Tuning a minibinder against a bacterial phasin

The surface this binder covered was a largely helical stretch near the N-terminus of a bacterial phasin superfamily protein. It offered methionine, leucine and phenylalanine side chains for hydrophobic packing, with lysines and acidic residues alongside.

The target sequence: MFELIKKAMFTGIGMAAMTKEKVEELAADFIRKGNLSEQEGRKLVDELMKKSEESQAEIKKQLDEIVRSTLEKMDVARKGQIDELREEIMQLREAVEKLQNASGADQF

The starting minibinder, 63 residues long: SEYIRRAAEFFDEFIDILRQIALEVDDDLLQKMFDLVEPGLPEELRADARRRFRALMREKRAS

The predicted pose of the binder on its target:
Amino acid sequence: MFELIKKAMFTGIGMAAMTKEKVEELAADFIRKGNLSEQEGRKLVDELMKKSEESQAEIKKQLDEIVRSTLEKMDVARKGQIDELREEIMQLREAVEKLQNASGADQF
Amino acid sequence: SEYIRRAAEFFDEFIDILRQIALEVDDDLLQKMFDLVEPGLPEELRADARRRFRALMREKRAS
């Protein structure tokens, strides 16, 4: 009984959001009805919550990597845009300086 | 399509286990187990999943 109930719920953990409260309620119902001993009910809750925590930690790790990668891509794009603007400013400064010098040379 | 196929395989296993324990587990507990799993199923599978669960419960009550 315990192994079958656990197997059924393990197939569902990745597919559904299970809270500790819902798992505890289910285990308590199985104990009250006689399908599980108190020890088996506690073990079911512990094992299901451990599996849920492992799944959440894996998801969090994957989300952290996505965020880091996204921020790195944004930083590279932003730096590239700044570099392009700096180059354009330098080119404009050179053009203005040449125009100013040419005007000064024409004063003779 | 691969996601839906895998979800269907997992649900097949789930419903088969429910059938194995159906005569030993009260109706309300079987319903609670299904209710915990159903929200995780792709929408495309939920109508069929409900139909199969209802059929299981009818078979249990008739036996």

All structures and binding effects described here were computed, not measured.

In the starting model, the binder's first helix lay along the target from Met1 to Thr11. A loop and the second helix covered target Leu26 and Phe30 and formed salt bridges nearby. Each candidate was made from the template, meaning the best design up to that point.

Following L29Y+K32L, the first candidate was predicted to bind far more weakly. Binder Leu29 had nestled against target Asp29, Phe30 and Lys33, while binder Lys32 paired with target Glu25 and Asp29. The candidate could not be placed reliably on the target. Crowding by tyrosine and loss of the positive charge were both plausible causes, and the starting design remained the template.

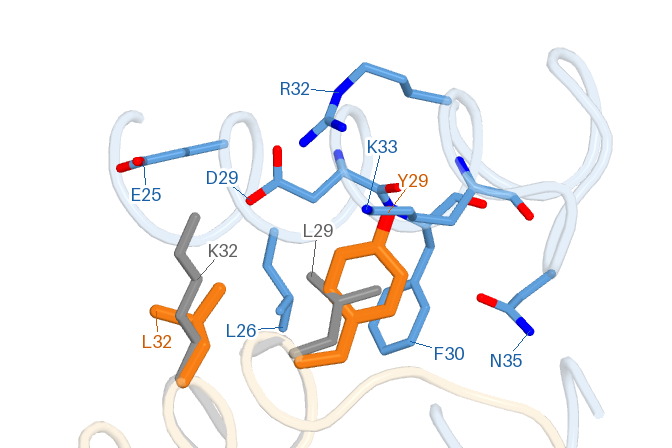
L29Y+K32L overlaid on the template's pose, with old side chains gray, new ones orange, and target residues including Glu25, Asp29, Phe30 and Lys33 blue. Here and below, any dashes link polar atoms that lie close in one sampled model; a bond that most other predictions lack is treated as absent in the text.

With D26L+L41M introduced, predicted affinity fell sharply. Both binder positions lay in loops: Asp26 had formed a salt bridge with target Lys33, and Leu41 had only grazed target Met15. No trustworthy complex emerged, and the pair was dropped. Leucine cannot replace a charge pair, making position 26 the likelier culprit, though it was not changed alone.

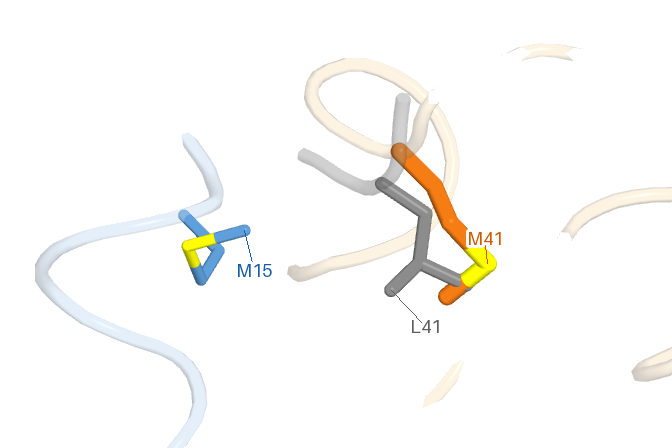
L41M overlaid on the template's pose beside target Met15.

The F10R+I21M substitutions boosted predicted affinity. In the binder's first helix, Phe10 had merely brushed target Thr11 and Met15, whereas Arg10 rested against Thr11 and Ile13. Binder Met21 kept isoleucine's contacts with target Met1 and Leu4 and also reached Ile5 and Phe30, as a longer, flexible side chain can. The added packing may have outweighed the loss of binder Glu13's salt bridge to target Lys7. This candidate became the template.

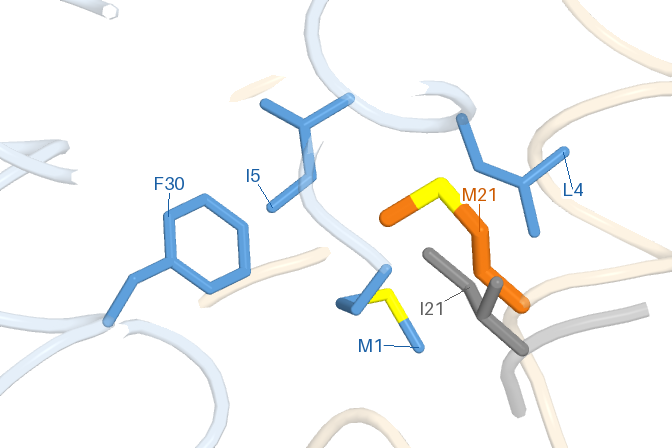
I21M among target Met1, Leu4, Ile5 and Phe30.

Modelled binding after F14R+L36M was worse than the template's. In the first helix, binder Phe14 had covered target Ala8; arginine instead met target Thr11 and hydrogen-bonded to the backbone of target Phe10. In the second helix, Met36 traded target Met18 for Val23 while keeping Met9, Lys22 and Leu26. Putting a charge in a hydrophobic spot may have cost more than the hydrogen bond returned. Neither substitution was kept.

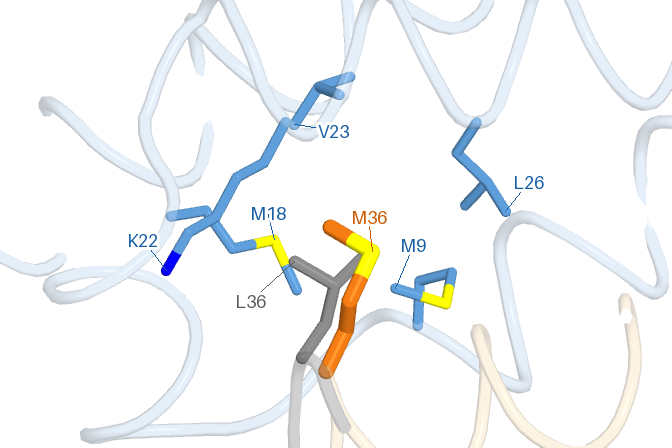
L36M with target Met9, Met18, Lys22, Val23 and Leu26.

D26Y+L29F, within the binding region, strongly disfavored binding in the prediction. The pair removed the binder's salt bridge to target Lys33 and put a rigid ring where leucine had fitted against target Phe30. With no dependable binding geometry, the damage could not be apportioned, although both positions had now featured repeatedly in large losses. The template stood.

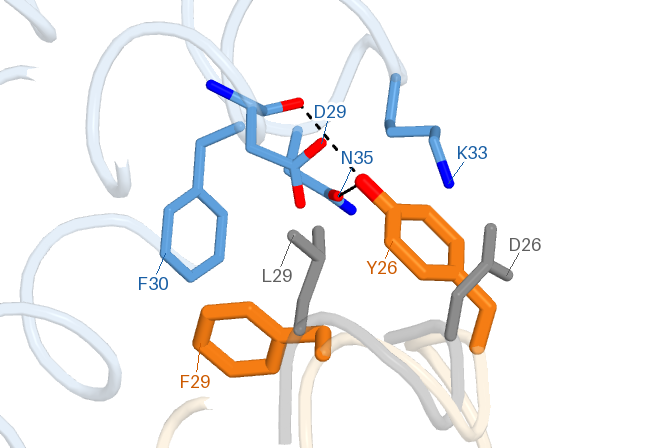
D26Y+L29F near target Asp29, Phe30, Lys33 and Asn35.

Following D28E+M33A, the binder was expected to bind more weakly. Both sites were in its second helix. Position 28 stayed at the fringe of target Lys33, but where Met33 had reached target Met9, Leu26 and Phe30, alanine scarcely reached Met9. Binder Met21 also lost target Met1. A gap in the hydrophobic packing was the simplest reading, and the candidate was set aside.

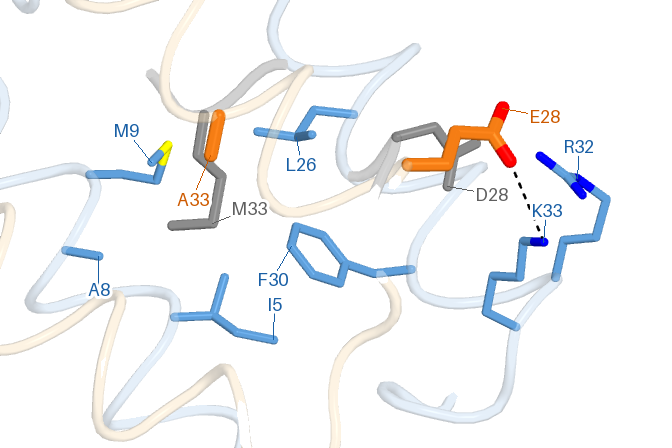
D28E+M33A with target residues including Met9, Leu26, Phe30 and Lys33.

With R10T+D28E introduced, computed affinity held roughly steady. Binder Thr10 met target Met15 in place of Thr11 and Ile13, and this time binder Glu28 formed a salt bridge with target Lys33. Elsewhere, binder Phe14 gained target Met15, while binder Met21 and Met33 lost target Met1 and Leu26, respectively. Gains and losses apparently balanced, and the template was retained.

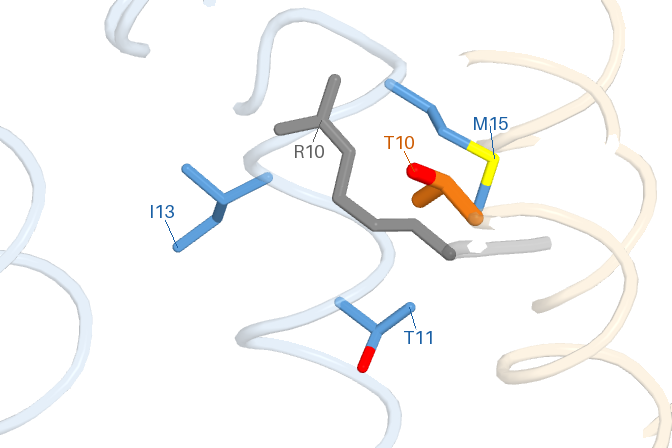
R10T beside target Thr11, Ile13 and Met15.

The E24H+V25F substitutions compromised predicted affinity. In the binder's loop, His24 still touched target Met1 but lacked the backbone hydrogen bond that Glu24 had made to target Asn35. Phe25 added target Ile5 and Asn35 to valine's contacts with Met1 and Phe30, while binder Met21 lost target Met1. The rings may have disturbed the loop's fit despite reaching more surface. Neither was carried forward.

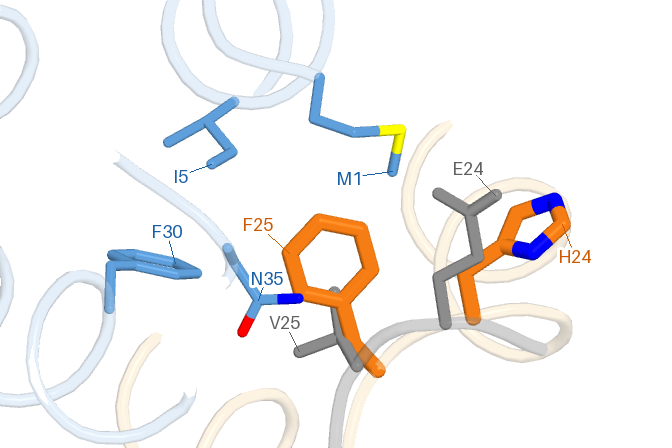
E24H+V25F with target Met1, Ile5, Phe30 and Asn35.

Predicted binding after E24D+L36I was better than the template's. Binder Asp24 preserved the negative charge, the contact with target Met1 and the backbone hydrogen bond to target Asn35. Binder Ile36 kept target Met9 but gave up Met18, Lys22 and Leu26. These contacts did not explain the gain. Both substitutions entered the template.

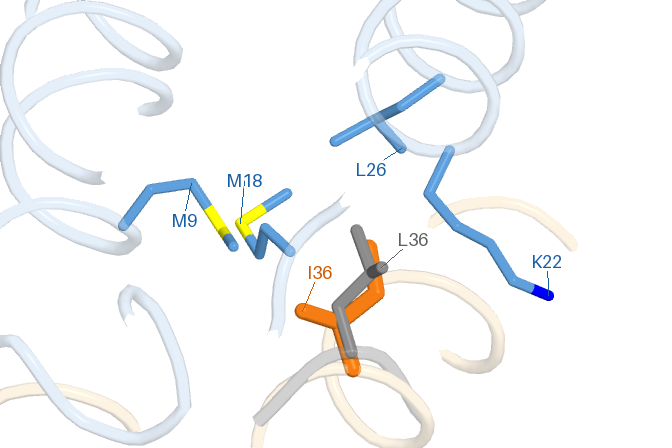
L36I with target Met9, Met18, Lys22 and Leu26.

Within the binding region, A7G+V37E favored binding in the model. Position 7, in the binder's first helix, only skimmed target Ile13 before and after. In the second helix, Val37 had leaned on that same residue, whereas Glu37 lay against target Gly12 and Ile13 and hydrogen-bonded to the backbone of Ile13, Gly14 and Met15. Consecutive backbone NH groups can cradle a carboxylate, a plausible source of the gain, although A7G's share was unknown. Binder Phe14 and Met33 also picked up target Met15, while binder Phe11, Ile36 and Leu41 lost some packing. This became the template.

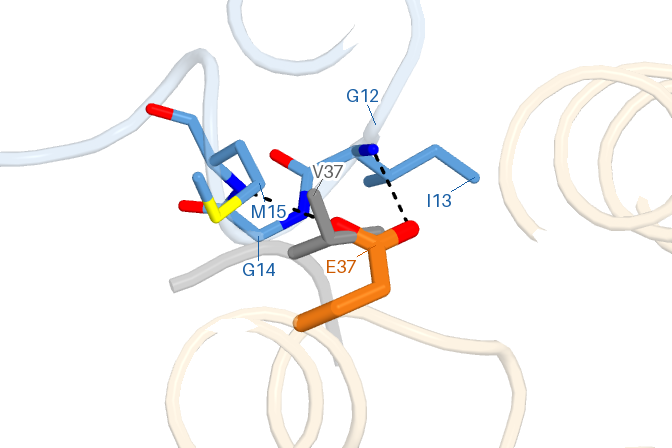
V37E beside target Gly12, Ile13, Gly14 and Met15.

Following R10K+I36Y, the binder was predicted to hold the target more weakly. Binder Lys10 kept arginine's charge and its contact with target Ile13, but not its hydrogen bond to the backbone of target Thr11. Binder Tyr36 met target Met18 and Lys22, where isoleucine in this template had met Met15 and Met18. Either the missing bond or the altered packing could have mattered, and the pair was discarded.

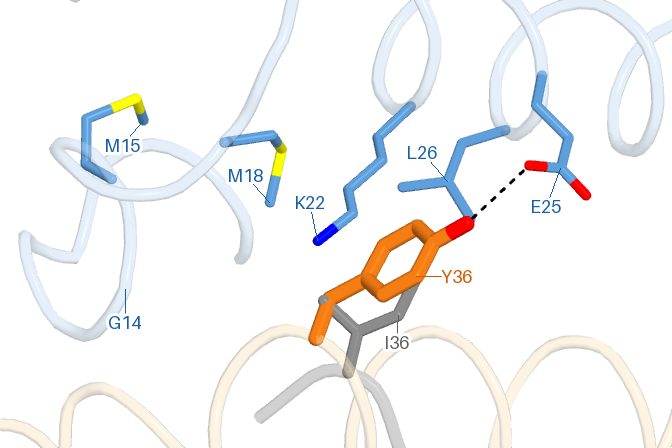
I36Y with target residues including Met15, Met18 and Lys22.

With I17Y+K32R introduced, modelled affinity fell. Ile17, in the binder's first helix, had fitted among target Leu4, Lys7, Ala8 and Thr11, and tyrosine lost Leu4. Binder Arg32 kept the salt bridge to target Asp29 and touched Leu26, but no longer paired with Glu25. Amid other rearrangements, binder Arg10 lost its hydrogen bond to the target backbone. No single cause stood out, and the template was unchanged.

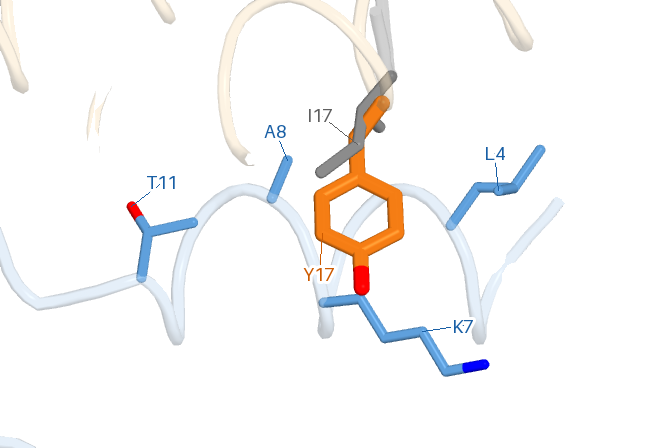
I17Y among target Leu4, Lys7, Ala8 and Thr11.

The Q20M+M33R substitutions severely compromised computed affinity. Gln20, in the binder's first helix, had touched target Leu4, and binder Met33 had sat against target Met15 and Phe30. The candidate found no convincing placement and was dropped. A charge among those hydrophobic neighbors was probably costly; together with the alanine candidate, this suggested that position 33 needed both reach and nonpolar character.

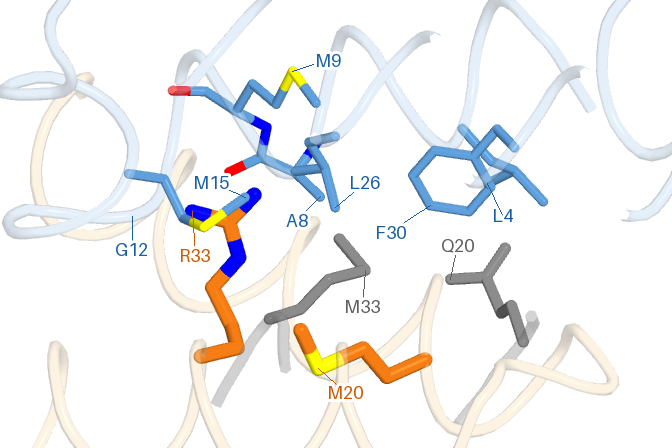
Q20M+M33R overlaid on the template's pose, with target residues including Leu4, Met15 and Phe30.

Binding after I17L+D24S was predicted to be worse than the template's. Binder Leu17 held target Lys7 and Ala8 but lost Leu4 and Thr11. Binder Ser24 kept the backbone hydrogen bond to target Asn35 but lost Met1. The binder also shifted, and its Phe14, Met33 and Ile36 all parted from target Met15. Even modest substitutions seemed able to unsettle distant packing, and these were not kept.

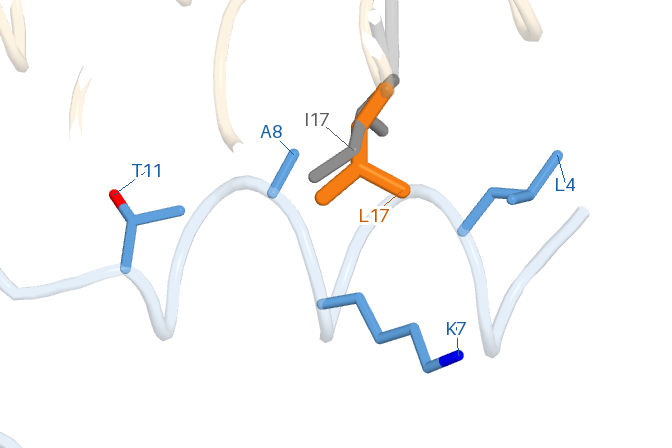
I17L among target Leu4, Lys7, Ala8 and Thr11.

At the interface, I17Y+D24N strongly disfavored predicted binding. Both new binder residues retained their predecessors' contacts, so the local picture did not account for so large a drop. Farther away, binder Phe14 lost target Gly12 and Met15, binder Met33 swapped target Met15 for Met9, and binder Met21 gained target Ile5. Looser packing around target Met15 may again have contributed. The template stayed.

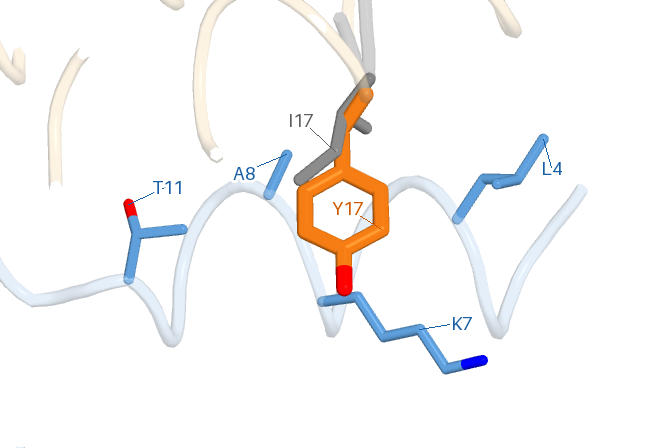
I17Y with target Leu4, Lys7, Ala8 and Thr11.

Following I17W+Q20F, the binder was expected to bind far more weakly. Binder Ile17 and Gln20, about a helical turn apart, had both touched target Leu4. Two large rings may have overcrowded that face, but the modelled complex was too uncertain to show it, and the pair was rejected.

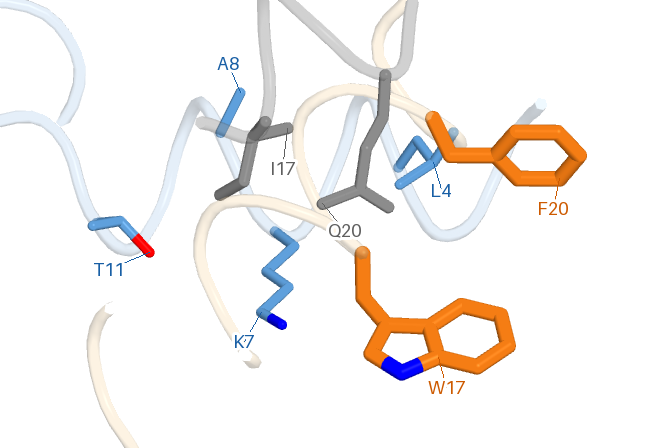
I17W+Q20F overlaid on the template's pose, with target Leu4, Lys7, Ala8 and Thr11.

The best design carried A7G+F10R+I21M+E24D+L36I+V37E. It was predicted to bind far better than the start, with a confidently modelled interface.

Its sequence: SEYIRRGAERFDEFIDILRQMALDVDDDLLQKMFDIEEPGLPEELRADARRRFRALMREKRAS

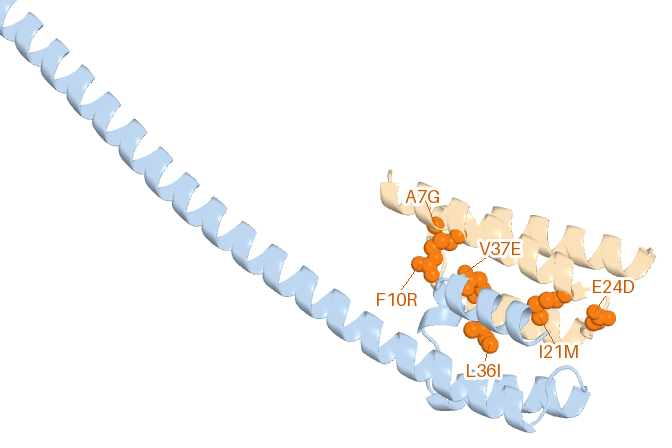
The whole final complex, with the target pale blue, the binder pale orange, and side chains that differ from the start as orange spheres.

Because substitutions came in pairs, lessons about single positions remained inferences. The predictions favored a hydrophobic center: binder Phe14 against target Ala8, Gly12 and Met15, a compact, branched Ile17 beside target Leu4, and binder Met21, Val25, Leu29 and Met33 around target Phe30. Binder Ile36 extended that surface to target Met15 and Met18.

Around the center, they favored well-matched polar groups. Binder Arg10 and Glu37 hydrogen-bonded to the target backbone between Thr11 and Met15, and binder Asp24 sat by target Met1 and Asn35. An acid at binder position 26 paired with target Lys33, and a lysine at 32 with target Glu25 and Asp29. The predictions argued against removing those charges, placing aromatic rings at binder positions 17, 25, 29 or 36, putting arginine at 14 or 33, shortening Met33, or loosening the packing around target Met15.